# Shaping a minibinder for a ribonucleotide reductase activating protein

Our target is the anaerobic ribonucleoside-triphosphate reductase-activating protein from Bacillota. The site is mostly loops, where exposed backbone lies among hydrophobic and acidic side chains.

Here is the target: MNTIKLSGMVKESVVDGPGFRLVLFTQGCPRHCPGCQNPDLIPVGGGREMTPDEVLQIIKQNISSLTGGITFSGGDPLMQADALAEILKLIRLEYPQLNIWVYTGYVFEEVKHWPVLQYIDVLVDGPFEESRRDISLAFRGSSNQRLIDVQASLVGEIRCLAIK

And here is our starting binder, 70 residues long: MDFYEILEEFFKKTDADDYRELNKEAVKLFYRMYKDNGFDDLSDEKRKEFQDDFPDAATILIQLRLEKNQ

Predicted starting complex, target first:
């Protein structure tokens, strides 16, 4: 049983994906991007250590009829990819109607063979790059970042969502 | 209902200039409107409009607010 460090949650977000999203923030990131929006989430020593079942219980307690999807953000959720995969598998079983978004500073090409990807609908990939900051982009901070349609991209050419 | 106009007017009176704080304000407005319109009195279509269309409008207007503050 893998554990994951979580540092926070937003019950209703309109800024971390489309619709109302339940957002879980993971603790720890291997990067130190200048201008990071979550600098307190970079250290690996913070957060609360939880099992996948404990994370699912928190999700159950905070999902409502408004919830259109679940977003994992943070630090970098893929820094804890094995635990995340267990959690996402549980979510898909319990809430097959909810789409799953994951923010990461890795790029899809680096992580496309990781088992966790099979449970992700959209990967917001790429590190924040202050020199490419573009606040006109939906759900992204800089122009190098992409909204990857993971399931389509795993079986074909890389495909991004048609959202500006 | 014109969520864009309502959100624009609401954000004019909002002091926040951080996207997390703007999100909290938008959610607060959503619940106020939802309660004021009587959730049980809405048709299924109207209820779905609140649930789907409000957050889409809020996403866009938060982004526009942040652009103006640049």

The binder's second and third helices face three regions of the target: the stretch from E12 to F20, a loop around L66, and another from R133 to F139. All the structures and binding outcomes we discuss come from computation, and none from measurement.

Changes always refer to binder residues. We make each mutant from the current lead, initially the starting design, and compare the two.

## 1. N23Q+E67L

In helix 2, N23 hydrogen bonds to the backbone of target E12 and V14 and touches S13 and V15. In helix 3, E67 rests against target I135 and S136.

The mutant is predicted to bind far worse. Both new residues keep the old partners, so the contacts don't explain it. Perhaps glutamine's extra carbon strains the backbone hydrogen bonds, though we cannot separate the two changes.

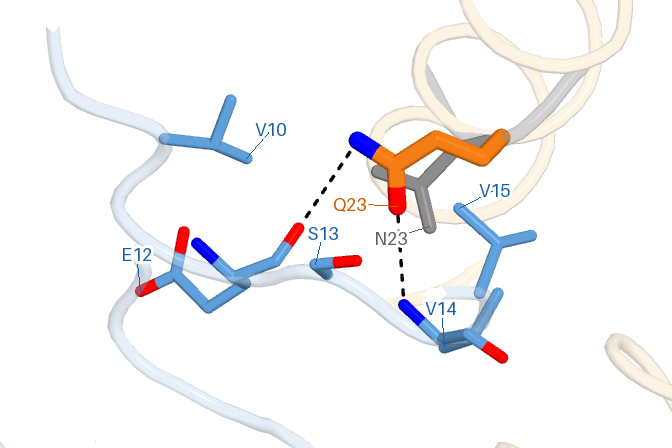
N23Q beside target E12, S13, V14 and V15, with the old side chain gray, the new one orange and the target blue, as in all close-ups. These views use one predicted model apiece and draw its polar contacts as dashes; the text counts only contacts that most of the models share.

## 2. F30L+P55S

F30, in helix 2, lies against target F20 and L66. P55, in helix 3, sits on target V14, G19 and F20.

This pair scores about level with the current lead, which we keep. The binder shifts, and S55 hydrogen bonds to the backbone of target V14, G17 and G19, while L30 and Q51 both lose target L66. New polar bonds may be offsetting lost packing.

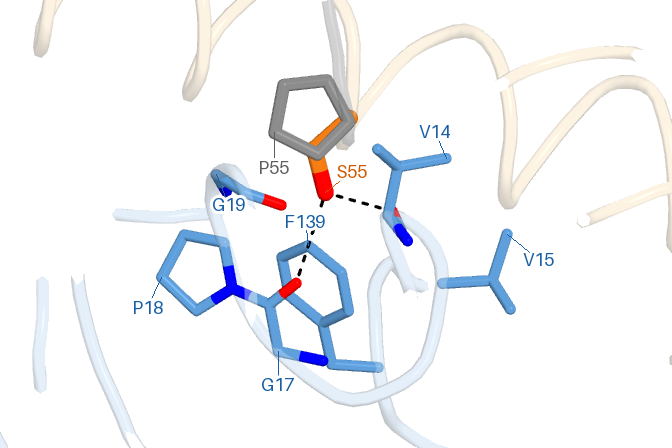
P55S near target V14, G17, P18 and G19, with the old binder laid onto the new pose.

## 3. R20H+E67D

R20, in helix 2, forms a salt bridge with target D16 and leans on F25. E67 touches target I135 and S136.

The modelled interface deteriorates. H20 only grazes target F25 and N38, and D67 keeps just I135. Histidine is shorter than arginine and mostly uncharged, so the missing salt bridge is a likely cause.

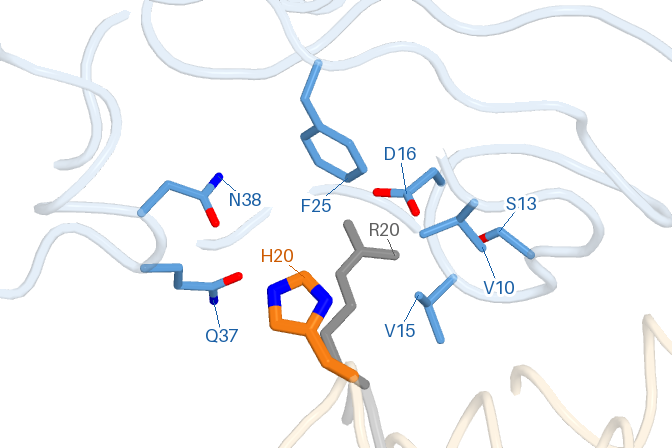
R20H with target D16, F25 and N38.

## 4. Y19F+R20K+N23L+V27T

All these changes fall in helix 2. Y19 touches target V15 and hydrogen bonds to Q37, R20 pairs with D16, N23 holds the target backbone, and V27 meets E12.

The predicted loss is large, and the mutant has no reliable placement on the target. Leucine cannot make asparagine's side-chain hydrogen bonds, which makes N23L a suspect, but any of the others could contribute.

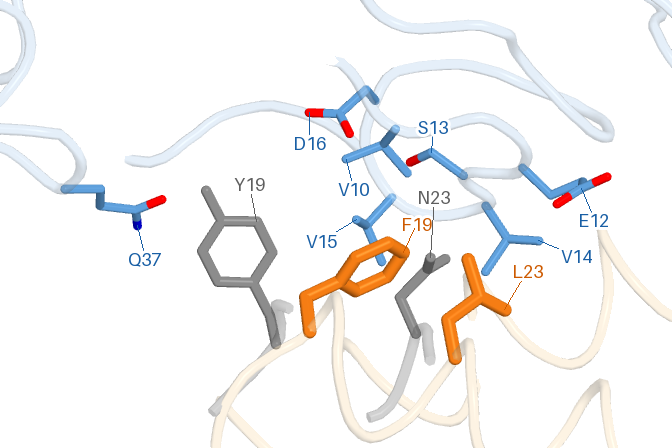
Y19F and N23L near target E12, V14, V15 and Q37, with the mutant laid onto the earlier pose.

## 5. Y19F+V27I+T59Y+L61T

Y19 contacts target V15 and Q37, and V27 contacts E12. In helix 3, T59 hydrogen bonds to the backbone of target V14 and touches F139, while L61 has no lasting partner.

The modelled interface improves, and this mutant becomes the current lead. Y59 covers target V15, A138 and F139 and hydrogen bonds to the backbone of L137 and F139. F19 trades target Q37 for I135, I27 adds F20, and T61 stays out of contact. Fuller hydrophobic coverage probably helps, although no single change can take the credit.

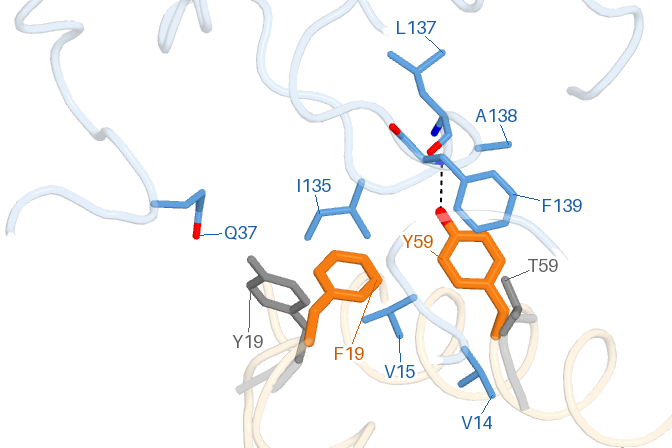
T59Y and Y19F among target V15, Q37, I135, L137, A138 and F139.

## 6. F19Y+N23Y

F19 now rests on target V15 and I135, and N23 still bonds to the backbone of E12 and V14.

This mutant ranks far lower, with no dependable pose. The starting design accommodates tyrosine at 19, so suspicion falls on position 23, where a bulky ring probably cannot fit so close to the target backbone.

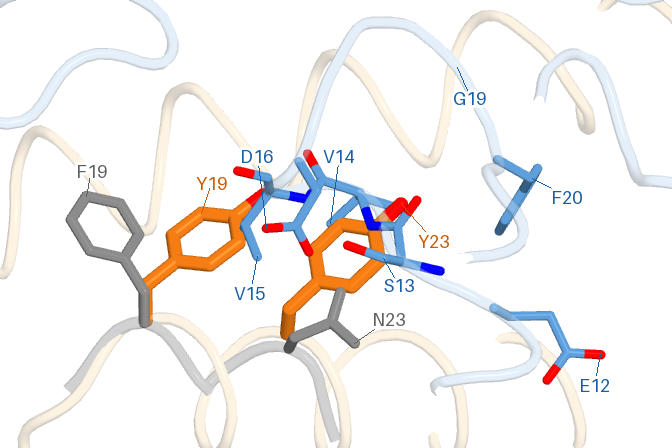
N23Y and F19Y near target E12 through D16, with the mutant laid onto the earlier pose.

## 7. I27V+Q63R

I27 touches target E12 and F20. Q63, in helix 3, hydrogen bonds to the backbone of target I135, S136 and L137.

The prediction hardly moves, so the current lead stays. V27 loses target F20. R63 gives up glutamine's bonds, but lies along target I135, S136 and A138 and reaches the backbone of K164, which may compensate.

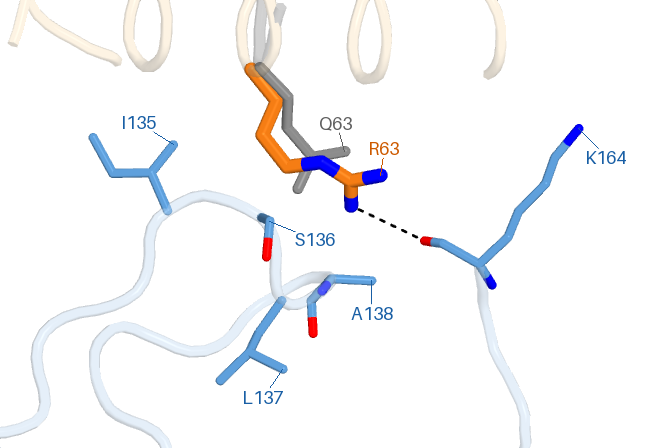
Q63R with target I135, S136, L137, A138 and K164.

## 8. I27M+P55Q

I27 meets target E12 and F20, and P55 fits against V14, G19 and F20.

The mutant scores below the current lead. M27 keeps the same partners, and Q55 bonds to the backbone of target V14, G17 and G19. However, Q55 leaves target F20, and Q63 loses its bonds to S136 and L137. A longer side chain at 55 may unsettle the rest of helix 3.

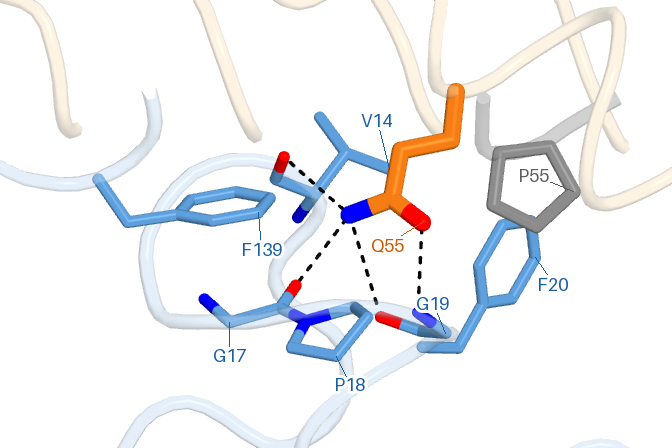
P55Q with target V14, G17, P18, G19 and F20.

## 9. Q51A+P55A

These positions are a turn apart in helix 3. Q51 touches target L66, and P55 touches V14, G19 and F20.

Here we get a predicted gain, and both alanines carry forward. A55 keeps proline's partners, and A51 contacts target F20 as well as L66. Binder K48 now reaches target L66, and F54 reaches F20, while E67 loosens from I135 and S136. Small side chains plausibly let the helix settle closer, and alanine also suits a helix better than proline does.

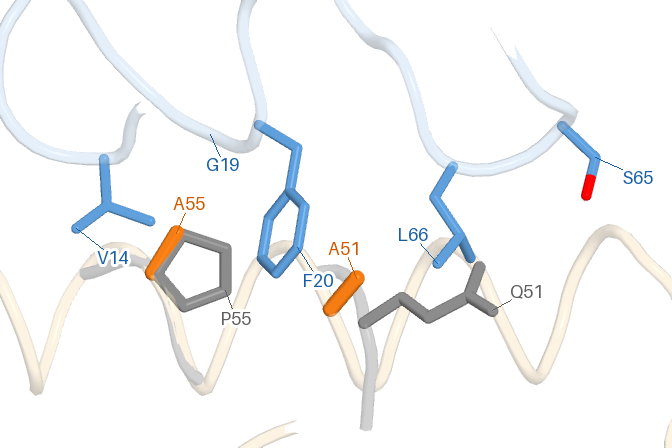
P55A and Q51A facing target V14, G19, F20 and L66.

## 10. K13G+Q63R

K13, in helix 1, makes no persistent contact with the target. Q63 bonds to the backbone of target I135, S136 and L137.

We see essentially no predicted difference and keep neither change. G13 stays off the interface, while R63 lies on target I135, S136 and A138 and bonds to the S136 backbone. Arginine again seems an adequate substitute.

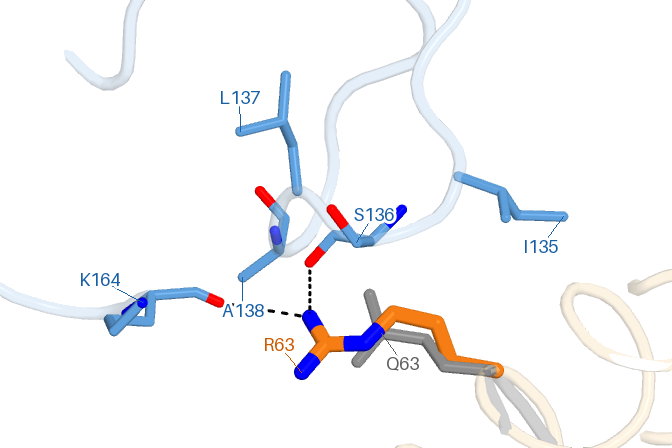
Q63R beside target I135, S136, L137 and A138.

## 11. D44E+I60K

Both changes are in helix 3, where D44 touches target S65 and I60 has no regular partner.

The mutant ranks alongside the current lead without replacing it. E44 still touches target S65, and K60 engages nothing consistently, so the interface has little reason to respond.

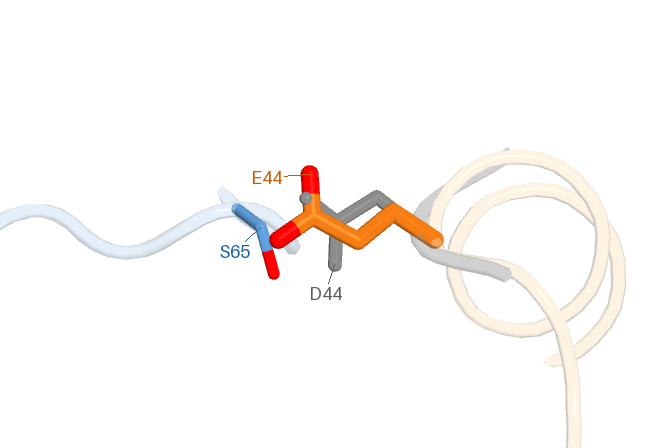
D44E next to target S65.

## 12. N23T+F30S+A51N+D56E

N23 holds the backbone of target E12 and V14. F30 and A51 both cover target F20 and L66, and D56, in helix 3, just brushes G19.

Predicted binding is much worse, and no pose can be trusted. Threonine may be too short for asparagine's bonds, and two polar residues now replace the cover on a hydrophobic patch. Either could be costly.

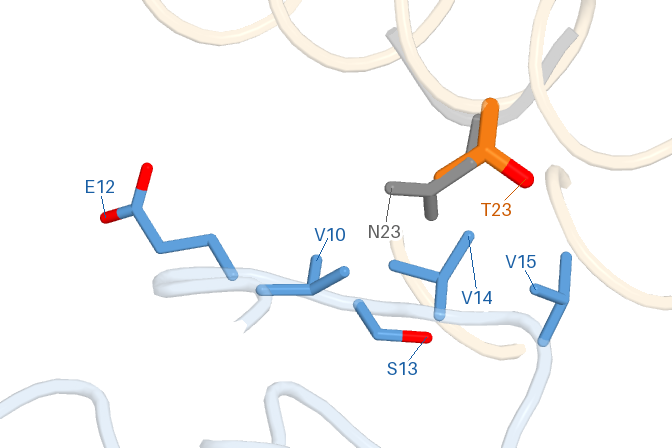
N23T near target E12, S13, V14 and V15, with the mutant laid onto the earlier pose.

## 13. N23V+F30M

We return to N23, on the backbone of target E12 and V14, and F30, on target F20 and L66.

The mutant scores far below the current lead and finds no convincing position. Methionine preserves the hydrophobic character at 30, whereas valine has no polar group to offer the backbone, so N23V is the likelier cause.

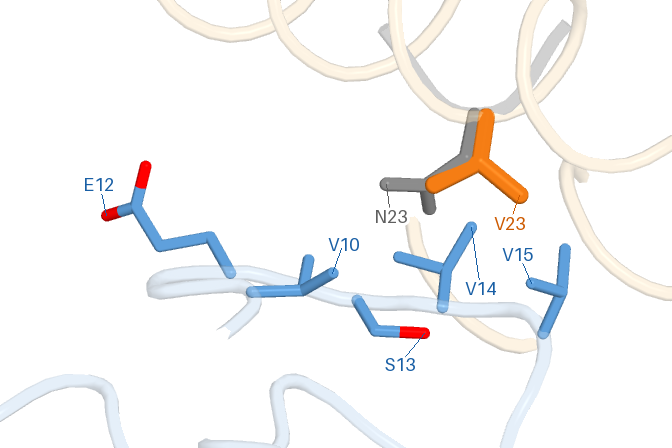
N23V near target E12 through V15, with the mutant laid onto the earlier pose.

## 14. R20K+Q63F

R20 makes the salt bridge to target D16, and Q63 bonds to the backbone of I135, S136 and L137.

The result is a predicted loss. K20 keeps the charge but holds no stable contact, suggesting that arginine's reach matters. F63 rests on target I135 and S136 without hydrogen bonds, and binder L66 loses target I135. Both changes remove polar contacts, so they may share the cost.

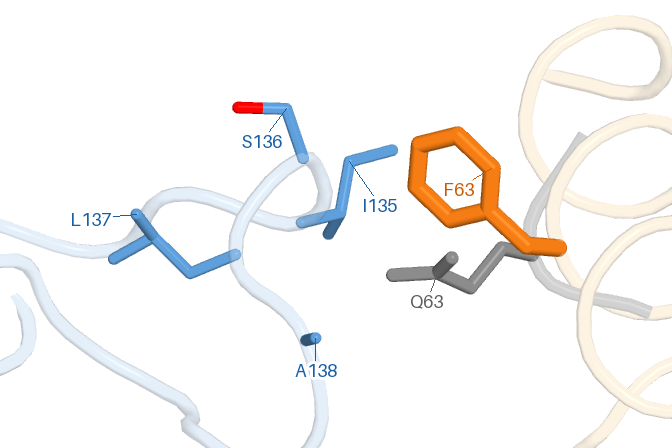
Q63F with target I135, S136, L137 and A138.

## 15. F30D+K48I

F30 covers target F20 and L66, and K48, in helix 3, also lies against target L66.

The modelled interface deteriorates sharply, leaving the binding pose uncertain. Burying aspartate's charge against hydrophobic side chains is generally expensive and is the likely problem, though K48I is not tested alone.

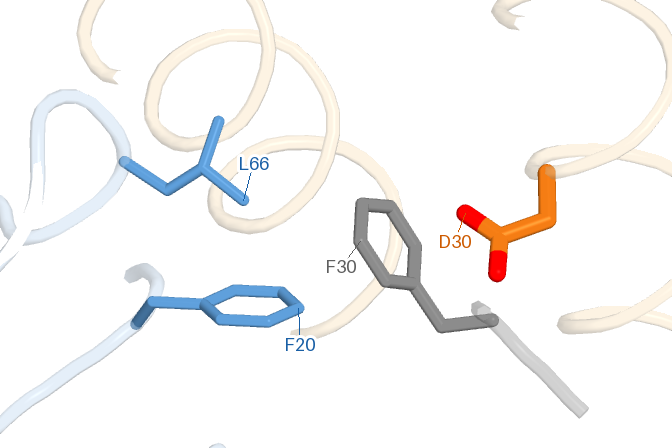
F30D facing target F20 and L66, with the mutant laid onto the earlier pose.

## 16. A55I+E67F

A55 nestles against target V14, G19 and F20, while E67 only skims I135 and S136.

This pair is predicted to bind far worse. I55 keeps the same partners, and F67 hardly meets the target. But Y31 and K48 lose target L66, and A51 loses target F20. The branched isoleucine probably wedges the binder away from that patch.

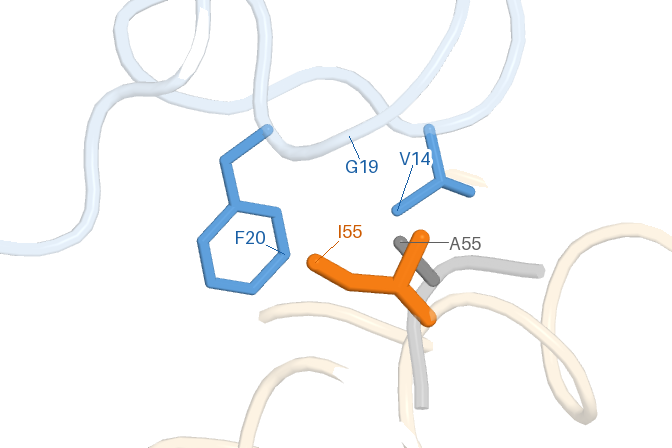
A55I against target V14, G19 and F20.

## 17. F30Y+D44N+A51S+Y59Q

F30 and A51 share target F20 and L66, and D44 touches S65. Y59 spans target V15, A138 and F139, bonding to the F139 backbone.

The mutant ranks lower. Y30 keeps its partners, but N44 leaves target S65, S51 loses target L66, and Q59 retains only its packing against F139. Thinner hydrophobic coverage at 51 and 59 is a reasonable explanation.

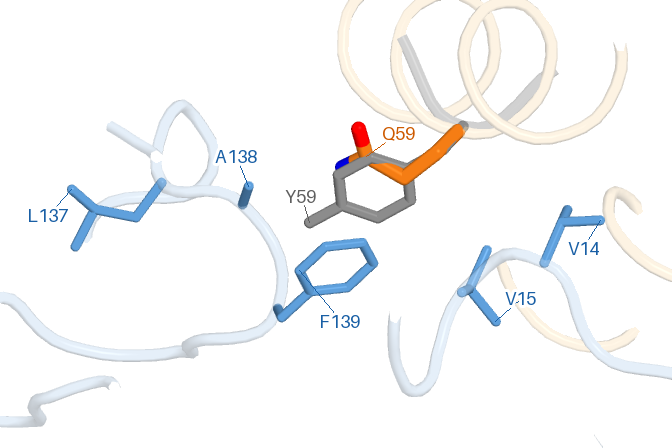
Y59Q with target V15, A138 and F139.

## 18. I27M+R47L+Y59L+E67L

I27 touches target E12 and F20, and Y59 spans V15, A138 and F139. In helix 3, R47 grazes target L66, and E67 grazes I135 and S136.

The modelled interface holds roughly steady, and so the current lead stands. L59 keeps tyrosine's packing without its hydrogen bond, suggesting that coverage matters more there. M27 and L47 behave like their predecessors, and L67 settles onto target I135 and S136. Tolerance of I27M and E67L here points toward P55Q and N23Q in the earlier losses, although the backgrounds differ.

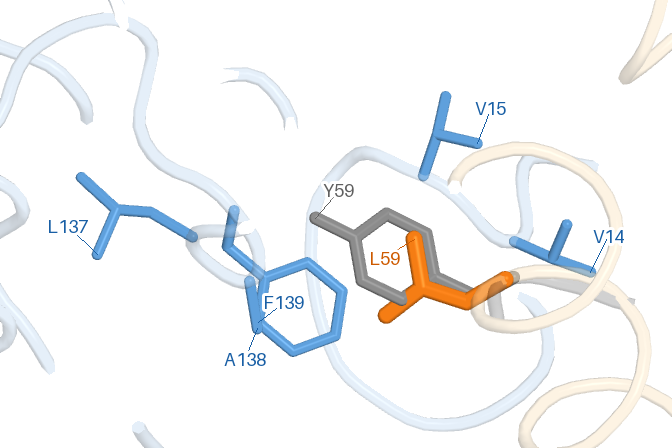
Y59L with target V15, A138 and F139.

## 19. D44S+L66I

At opposite ends of helix 3, D44 touches target S65, and binder L66 touches target I135.

The predicted result is much the same, and we keep neither change. S44 loses target S65, while I66 maintains the contact with I135. The S65 contact appears dispensable, and either hydrophobic residue seems to serve at 66.

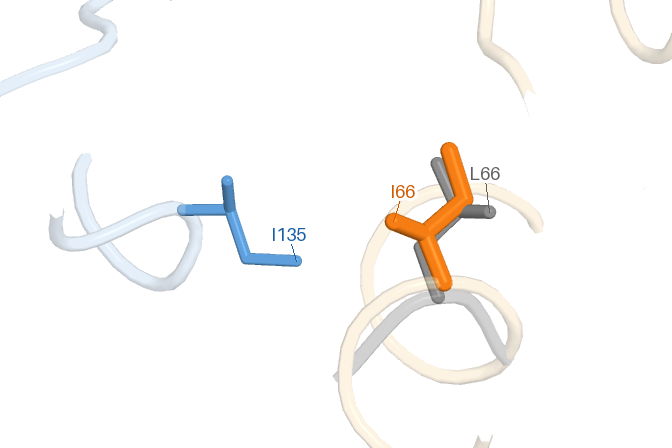
L66I beside target I135.

## What this target wants

Our best design is mutant 9, which carries Y19F+V27I+Q51A+P55A+T59Y+L61T. It is predicted to bind far better than the start, with a confidently modelled interface.

Its sequence is: MDFYEILEEFFKKTDADDFRELNKEAIKLFYRMYKDNGFDDLSDEKRKEFADDFADAAYITIQLRLEKNQ

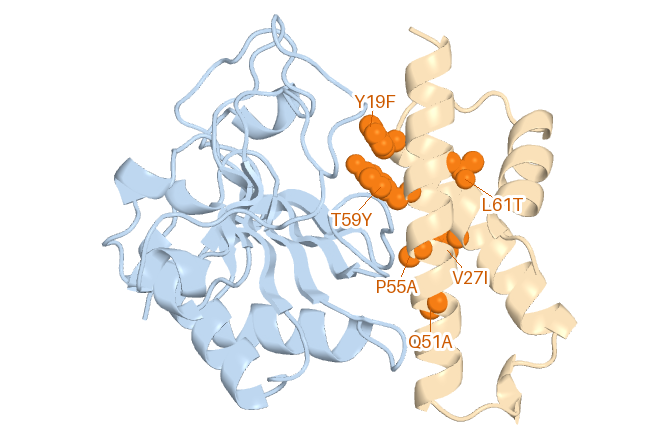
The whole final complex, with the target pale blue, the binder pale orange and side chains that differ from the start as orange spheres.

The predictions favor asparagine at binder position 23, bonded to the backbone of target E12 and V14. Every mutant replacing it ranks far lower, though always with other changes present. They also favor arginine at 20 for target D16, and glutamine or arginine at 63, where either can hydrogen bond to target backbone.

Around those polar anchors, the preference is for hydrophobic cover: F19 on target V15, I27 and F30 on target F20, and tyrosine or leucine at 59 across target V15, A138 and F139. Small residues at 51 and 55, best seen here as alanines, appear to let helix 3 approach target F20 and L66. Positions 13, 44 and 60 look permissive.

The predictions argue against replacing N23, breaking the salt bridge, putting a charged or small polar residue at 30, or adding bulk at 55, even when that bulk brings new hydrogen bonds.